A tryptophan in a loop of polynucleotide kinase, the target, marks a site that is otherwise largely helical, with hydrophobic side chains lying among an asparagine and several charged residues. The binder is a nanobody, numbered sequentially along its chain rather than by an antibody scheme. All structures and binding outcomes here are computed predictions, not measurements.

Target sequence: MKNILVENLNLKLKEGHAVCFDFDGVIHKYSKGWQDGSIYDEYNKEIINLMCFLQKAGIPIFICSTREPMQIISWWNKQGFWCEAVSISNDKTFWNDLNCIGVTNRKLPAQLYIDDRAYNYSEQTMKEIILDLSVKE

Starting nanobody: EVQLQESGGGLVQAGGSLRLSCAASGRTSDVNFIGWFRQAPGKEREFVAEIMLYLGFSYYADSVKGRFTISRDNAKNTVYLQMNSLKPEDTAVYYCAALTFKTKGYDYWGQGTQVTVSS

Computed backbone of the complex, before any changes:
């Protein structure tokens, strides 16, 4: 099933292992930051494209956010996307459903976390991390 | 409410090339993937290639890898299928189809264009 993308991307992802997406700044553009707690902005079509692709490829997808899960679920389902979003019950310690998008405010295991305010730490990336902590002129 | 129109089919000798076009209209901003499928007489429709319209990545059936290339021109709302090194077994009606952000599968289909590869 999983043919490697020939021209642009060779992903090392394991089927059945989840990928986690942050909401604000990733799925939700959040261009003005916090306002009144509402979901006020457009969604990022590139991110929705990726979420759909990964789920079609047998990779479970969930959203992890500090927002109340029901706010995101209501918003997602109103978009009429290809599948519904559901709350991940508190007794689940991982997400493996391929028929819906999970939503939680807990950091569950994932093979990759897609977040607009994160670093991929390694010894080779420490210099970049330090540079990004510097004050911009 | 996406409409798709294929063009570029025809008769070509084995080893030759053709380029198919899929022009999309209507609510094109909702389109997530464009795919090419084909159906030979007496056979089931089979997947050929697809492209992720926003990210630009593509996926191919094993039978066409290295010979076919799918590409996009988002400004023209058009997806292309470049078919090289054609073989008689590539003879089929080729359909483009769209999968939108709102559909679980390919729910919008063009009318098809005939590709005939002679030996």
């Amino acid at each position: 099933m999983k043919n490697i993308l020939v021209e642009n991307l060779n992903l090392k992802l394991k089927e059945g292992h989840a990928v986690c997406f942050d909401f604000d700044g990733v799925i939700h553009k959040y261009s003005k930051g916090w306002q009144d707690g509402s979901i006020y902005d457009e969604y990022n079509k590139e991110i929705i494209n990726l979420m759909c692709f990964l789920q079609k490829a047998g990779i479970p997808i969930f959203i992890c956010s500090t927002r109340e899960p029901m706010q995101i679920i209501s918003w997602w389902n109103k978009q009429g996307f290809w599948c519904e979003a559901v709350s991940i019950s508190n007794d689940k310690t991982f997400w493996n459903d391929l028929n819906c998008i999970g939503v939680t405010n807990r950091k569950l295991p994932a093979q990759l976390y897609i977040d607009d305010r994160a670093y991929n730490y390694s010894e080779q990336t420490m210099k970049e991390i330090i540079l990004d902590l510097s004050v911009k002129e | 409410e996406v409409q798709l129109q294929e063009s570029g089919g025809g008769l070509v000798q084995a080893g030759g090339s053709l380029r198919l076009s899929c022009a999309a209209s209507g609510r094109t901003s909702d389109v997530n993937f464009i795919g090419w499928f084909r159906q030979a007489p007496g056979k089931e429709r089979e997947f050929v290639a697809e492209i992720m319209l926003y990210l630009g990545f593509s996926y191919y059936a094993d039978s066409v890898k290295g010979r076919f290339t799918i590409s996009r021109d988002n400004a023209k709302n058009t997806v292309y299928l470049q078919m090289n090194s054609l073989k008689p077994e590539d003879t089929a009606v080729y359909y483009c189809a769209a999968l939108t952000f709102k559909t679980k599968g390919y729910d919008y289909w063009g009318q098809g264009t005939q590709v005939t590869v002679s030996s």

Initially, the binder's CDR1 and CDR2 loops cover the helical stretch from target K45 to K56, while CDR3 reaches target Q79, F81 and W82. Each design is built on, and compared with, the best sequence so far, called the parent sequence.

The first design makes the substitution F33->Y in CDR1, where the phenylalanine rests against target C52, F53 and K56. According to the prediction, it makes the binder worse at holding the target. No reliable pose emerges, so contacts cannot explain the cost of the added hydroxyl, and the parent sequence stays.

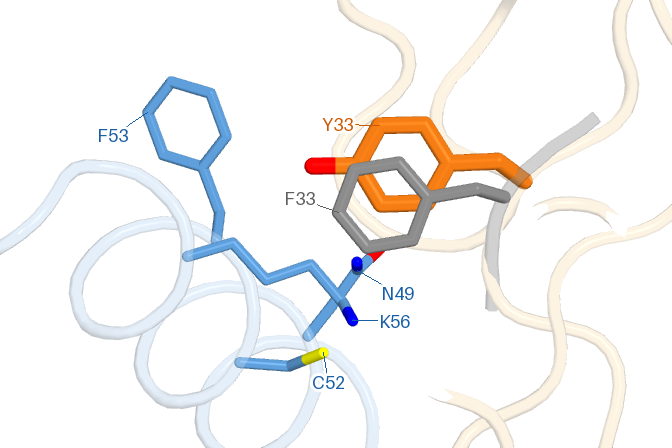
Binder F33->Y with target N49, C52, F53 and K56, showing the old side chain in gray, the new one in orange and target residues in blue. Here and below, any dashes link polar atoms that lie close in one sampled model; the text goes by what most predictions agree on, which may be fewer bonds.

F33->I replaces the same ring, and its contacts with target C52, F53 and K56, with a branched aliphatic side chain. When this is modeled, the complex is destabilized. The binder cannot be placed with confidence, leaving the cause open, and F33 is retained.

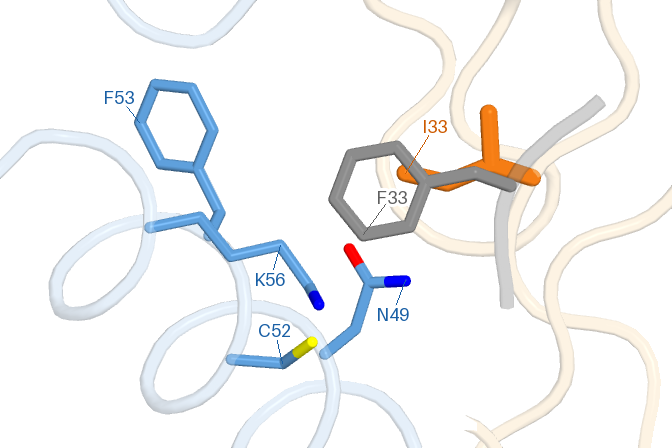
Binder F33->I with target N49, C52, F53 and K56.

Y54->M alters a CDR2 tyrosine that lies against target K45, E46 and N49 and hydrogen bonds to N49 through its backbone. Introduced into the binder, it improves the predicted affinity and joins the parent sequence. The methionine meets target E46, N49 and L50 in a shifted pose. Target K45 gains a hydrogen bond from binder S29 and a salt bridge from binder D30, although binder N32 loses its bond to target N49. A flexible, nonpolar side chain may let the loops settle better on the helix.

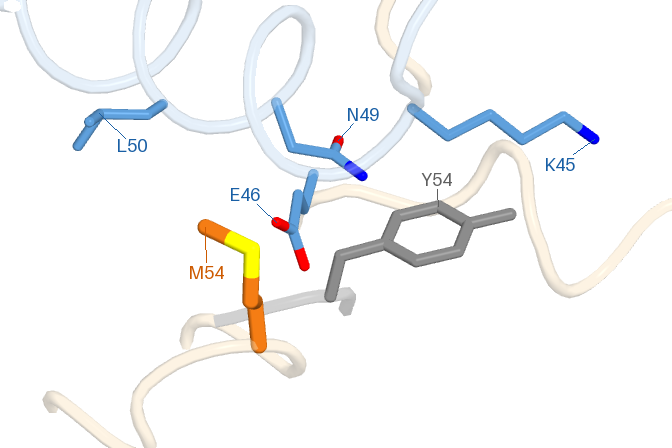
Binder Y54->M with target K45, E46, N49 and L50.

In CDR3, T103->F enlarges a residue that only grazes target W82. It yields a binder expected to grip the target less firmly than the parent sequence, and is dropped. The loop may not accommodate a bulky ring here, but there is no dependable pose to confirm this.

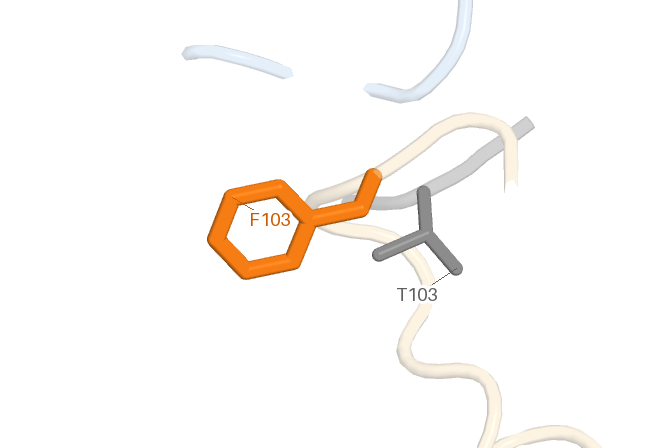
Binder T103->F, with no target residue close enough to be drawn.

Y59->M changes a CDR2 residue in contact with target N8. Its computed influence on binding is about neutral, and it is not kept. The methionine reaches target I4 and L5 as well as N8, while binder F57 loses contact with target F53, so gain and loss may cancel.

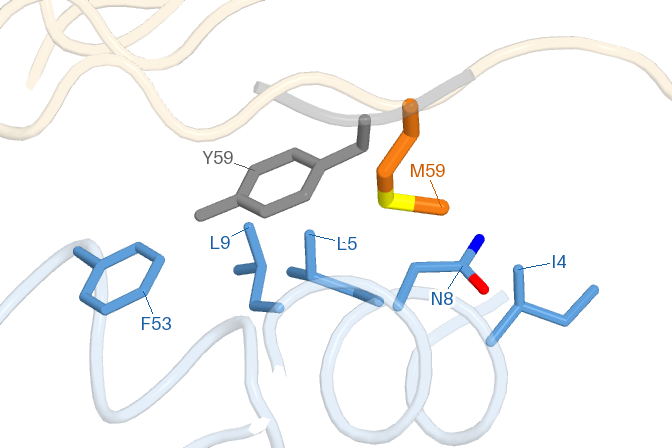
Binder Y59->M with target I4, L5, N8, L9 and F53.

F33->Y is next applied to the parent sequence carrying M54, in which binder F33 leans only on target F53. According to the prediction, the binder is no better or worse at holding the target, and F33 stays. Tyrosine makes the same contact. The contrast with its earlier penalty suggests that the shifted pose leaves room for the hydroxyl.

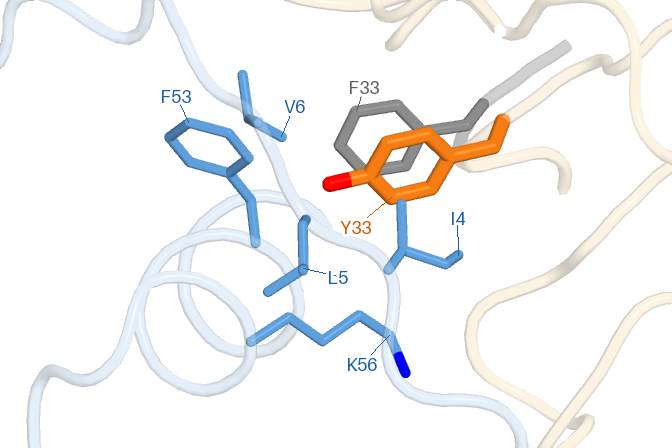
Binder F33->Y with target I4, L5, V6, F53 and K56.

D30->E/Y106->V lengthens the CDR1 acid paired with target K45 and shrinks a CDR3 residue that touches target M1. In the model, the complex is greatly destabilized, and both substitutions are discarded. A disturbed salt bridge or lost aromatic packing could be responsible, but no trustworthy pose is available and neither change is tested alone.

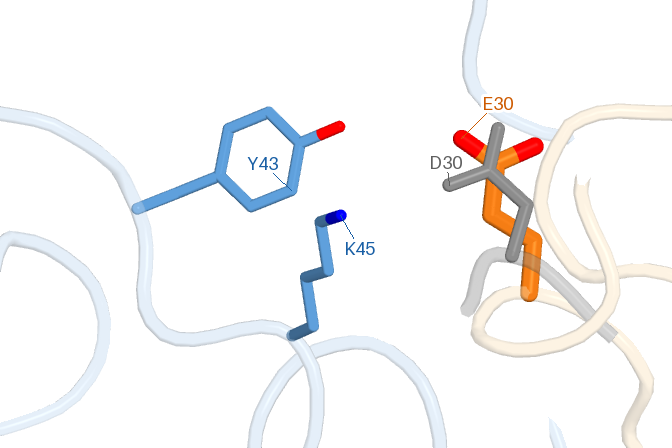
Binder D30->E with target Y43 and K45.

L99->P/F101->L acts on CDR3. Binder L99 touches target K56, while F101 lies among target Y43, K45, I48, N49, C52, F81 and W82. Predicted affinity is roughly conserved, and the parent sequence stands. Proline still meets target K56, and leucine keeps target I48, N49, C52 and W82, including the backbone hydrogen bond with W82. The pose shifts and binder N32 regains its bond to target N49, perhaps offsetting the smaller side chain.

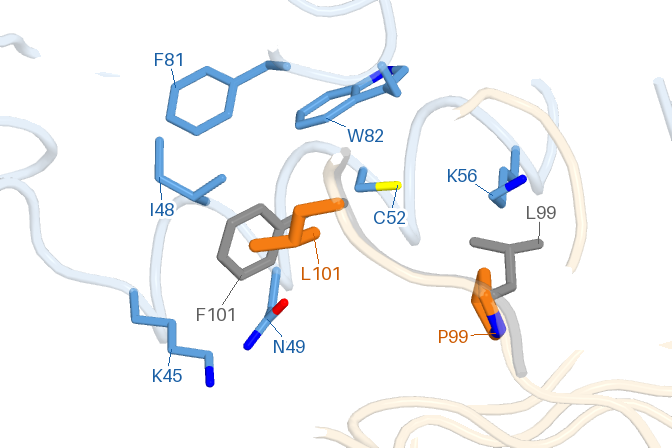
Binder L99->P/F101->L with target K45, I48, N49, C52, K56, F81 and W82.

M54->Q/Y59->E puts more polar side chains in CDR2, where M54 covers target E46, N49 and L50 and Y59 touches target N8. The resulting binder is predicted to grip less firmly and is set aside. Glutamine only brushes target E46 and N49, and glutamate finds no lasting partner. Lost packing at either position, or both, is the likely cause.

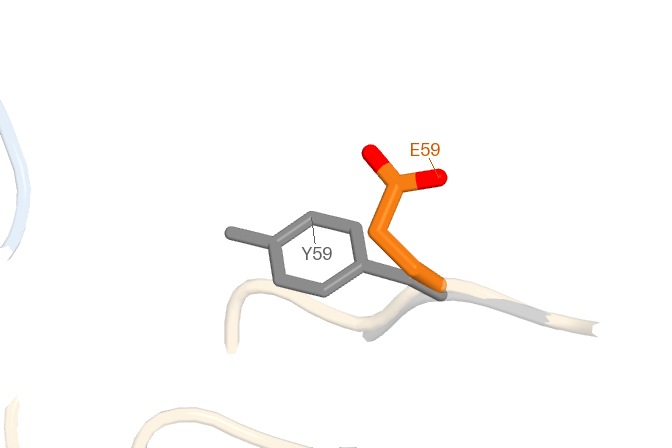
Binder Y59->E, with the old binder laid onto the new pose and no target residue near enough to be drawn.

K102->F replaces a CDR3 lysine that hydrogen bonds to the backbone of target Q79 and contacts target G80. The substitution favors binding in the model and is carried forward. The ring lies against target G80 and F81, suggesting that nonpolar packing on this loop is worth more than a hydrogen bond for which water can compete.

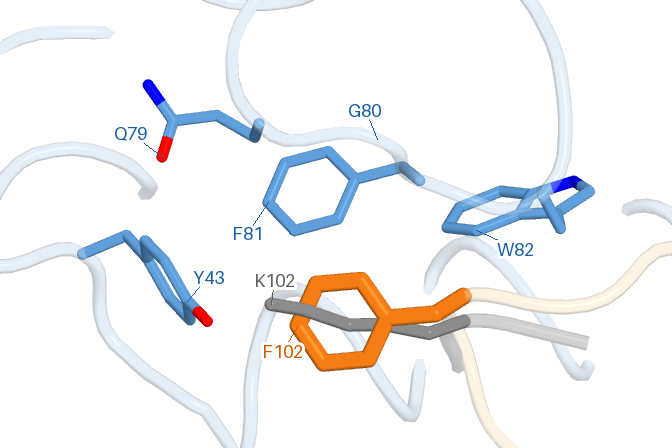
Binder K102->F with target Y43, Q79, G80, F81 and W82.

F102->L exchanges that ring on target G80 and F81 for a smaller hydrophobic group. By the prediction, the binder holds the target less well, so F102 remains. Leucine keeps only target F81, and binder F57 loses target L5. Hydrophobicity alone appears insufficient, perhaps because a flat ring better covers the backbone at a glycine.

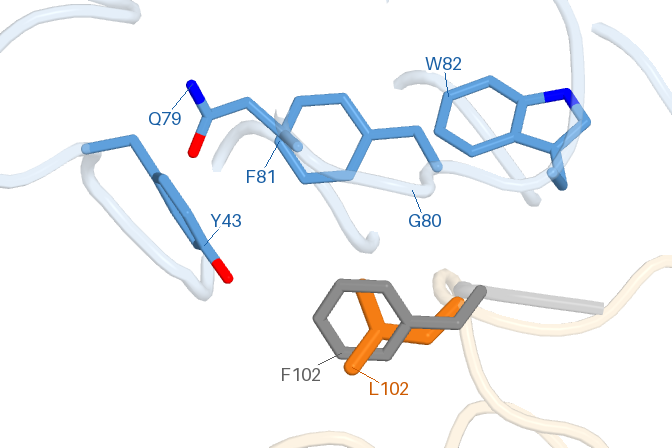
Binder F102->L with target Y43, Q79, G80, F81 and W82.

S58->D adds a charge at a CDR2 position that makes only glancing contact with target I4, L5 and N8. When it is modeled, the complex is essentially unaffected, and the parent sequence is unchanged. The aspartate has no steady partner, so little seems to be gained or lost.

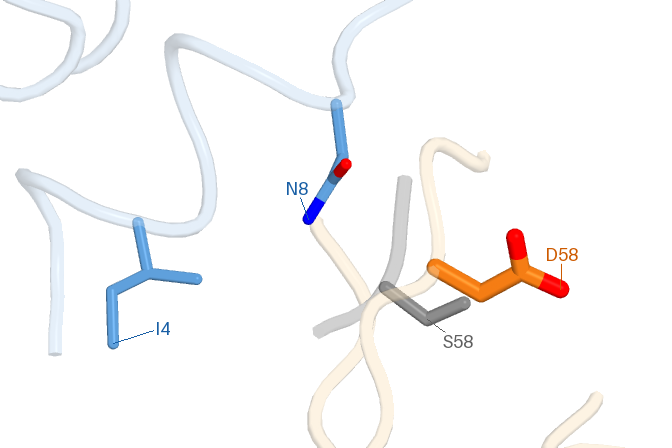
Binder S58->D with target I4 and N8.

M52->Y changes a CDR2 methionine that rests on target F53. The computed affinity improves, and the design becomes the parent sequence. Tyrosine preserves that contact and adds a hydrogen bond to target N49, which also gains one from the backbone of binder V31. A ring bearing a polar group plausibly suits this pairing of phenylalanine and asparagine on neighboring helical turns.

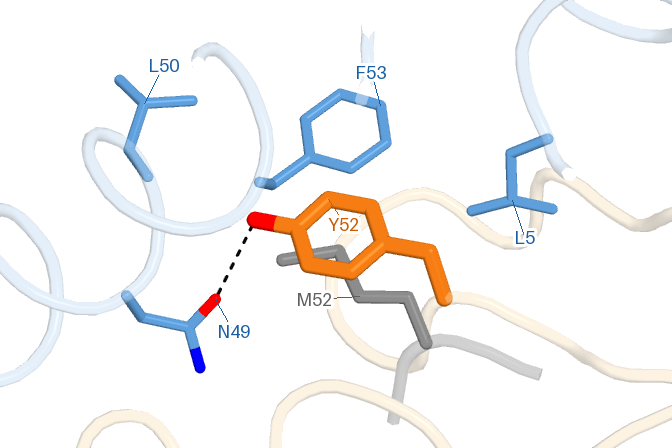
Binder M52->Y with target L5, N49, L50 and F53.

F33->I/F102->M removes two binder rings, the first on target F53 and the second on target G80 and F81. This yields a binder predicted to grip far less firmly, and it is not adopted. Both new side chains merely skim the target. The pose shifts, and target K45 loses its salt bridge with binder D30, although target K56 gains one with binder E50. The result agrees with the earlier single aliphatic replacements at these positions, but each substitution's share is unknown.

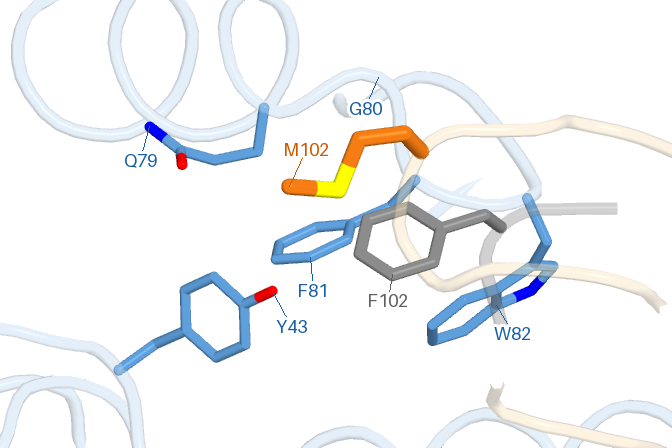
Binder F102->M with target Y43, Q79, G80, F81 and W82.

F33->G/L99->M/F101->M/Y106->W spans CDR1 and CDR3. Binder F33 touches target F53, L99 touches target M1 and K56, F101 fills the patch around target I48 and W82, and Y106 touches target M1. Together the substitutions disfavor predicted binding, and none is kept. Glycine and tryptophan make no steady contact, and M99 hardly reaches target K56. Binder M101 retains target Y43, K45 and I48 and the backbone bond with W82, but target N49 loses its bonds to binder V31 and Y52. The penalty may reflect these losses combined.

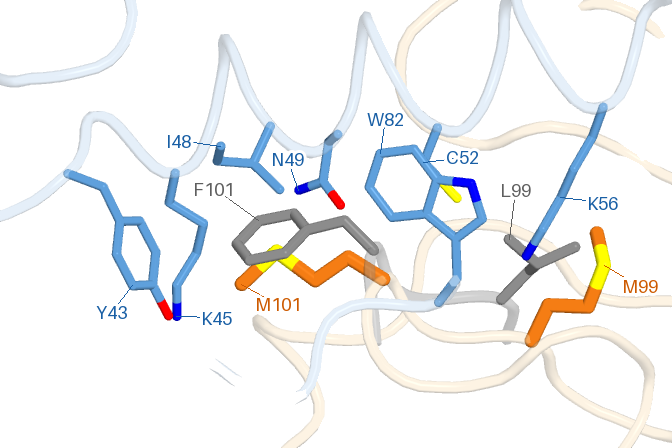
Binder L99->M/F101->M with target Y43, K45, I48, N49, C52, K56 and W82.

F101->I/D107->A replaces the CDR3 ring in that same patch around target I48 and W82, along with an aspartate that has no stable target contact. According to the prediction, the binder holds the target better, and both substitutions enter the parent sequence. Isoleucine contacts target I48 and N49 and preserves the backbone bond with target W82. Binder E50 gains a salt bridge to target K56, and binder R27 no longer sits near the like charge of target K45. These electrostatic changes may outweigh the bonds that binder V31 and N32 lose to target N49, though neither substitution can be credited alone.

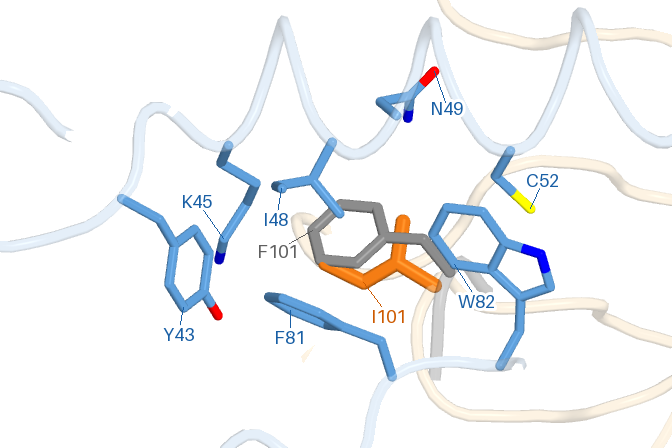
Binder F101->I with target Y43, K45, I48, N49, C52, F81 and W82.

S29->Q/F33->Y/S58->D/L99->Q involves all three CDRs. In the parent sequence, S29 hydrogen bonds to target K45, F33 contacts target L5, F53 and K56, the S58 backbone bonds to target N8, and L99 touches target K56. The modeled complex is stabilized, and the set is kept. Binder D58 forms a salt bridge and a backbone hydrogen bond with target K2. Binder Q99 hydrogen bonds to target K56, Y33 rests against that lysine, and Q29 only grazes target K45. Binder Y52 also gains a bond to the backbone of target N49. Better polar pairing with the lysines is a plausible explanation, but individual contributions are unresolved.

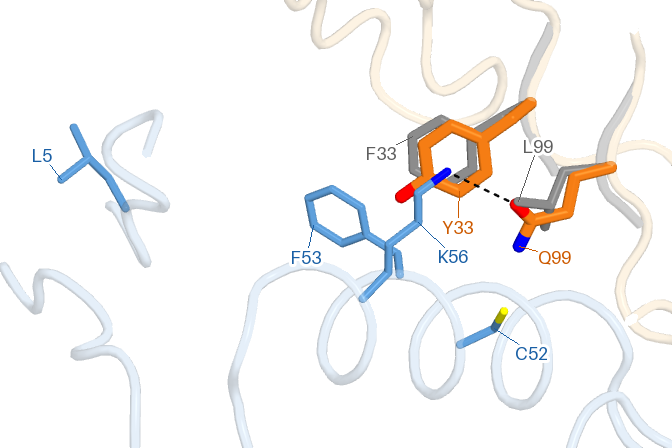
Binder F33->Y/L99->Q with target L5, C52, F53 and K56.

This design is the best overall, with a confidently modeled interface and predicted binding far better than at the start. It carries S29->Q/F33->Y/M52->Y/Y54->M/S58->D/L99->Q/F101->I/K102->F/D107->A.

Final nanobody: EVQLQESGGGLVQAGGSLRLSCAASGRTQDVNYIGWFRQAPGKEREFVAEIYLMLGFDYYADSVKGRFTISRDNAKNTVYLQMNSLKPEDTAVYYCAAQTIFTKGYAYWGQGTQVTVSS

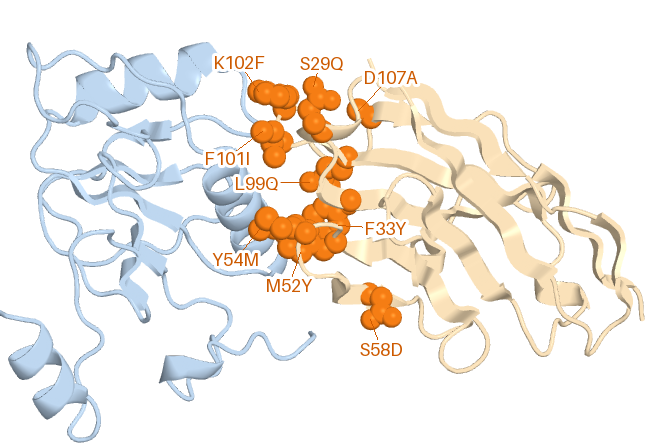
The whole final complex, with the target in pale blue, the binder in pale orange and side chains that differ from the start as orange spheres.

The predictions favor a binder that covers the target helix, holds the nearby loop and pairs with the surrounding lysines. On the helix, they favor tyrosine at binder position 52, bonding to target N49 and sharing target F53 with binder F57, and a flexible, nonpolar methionine at 54 against target E46, N49 and L50. At the loop, they favor an aromatic ring at binder 102 against target F81. Binder 101 suits a hydrophobic residue, not necessarily aromatic, that meets target I48 while its backbone bonds to target W82. In the best model, binder D30 pairs with target K45, binder D58 with target K2, and binder E50 and Q99 with target K56.

The predictions disfavor giving up the ring at binder 33 or 102 and adding one at 103. Less certainly, because the changes come in combinations, they also disfavor glutamine at 54 with glutamate at 59, and replacing D30 together with Y106. Context matters as well: tyrosine at binder 33 is predicted to be harmful in one parent sequence, neutral in another and part of an improvement in a third, so a substitution is worth revisiting once its surroundings change.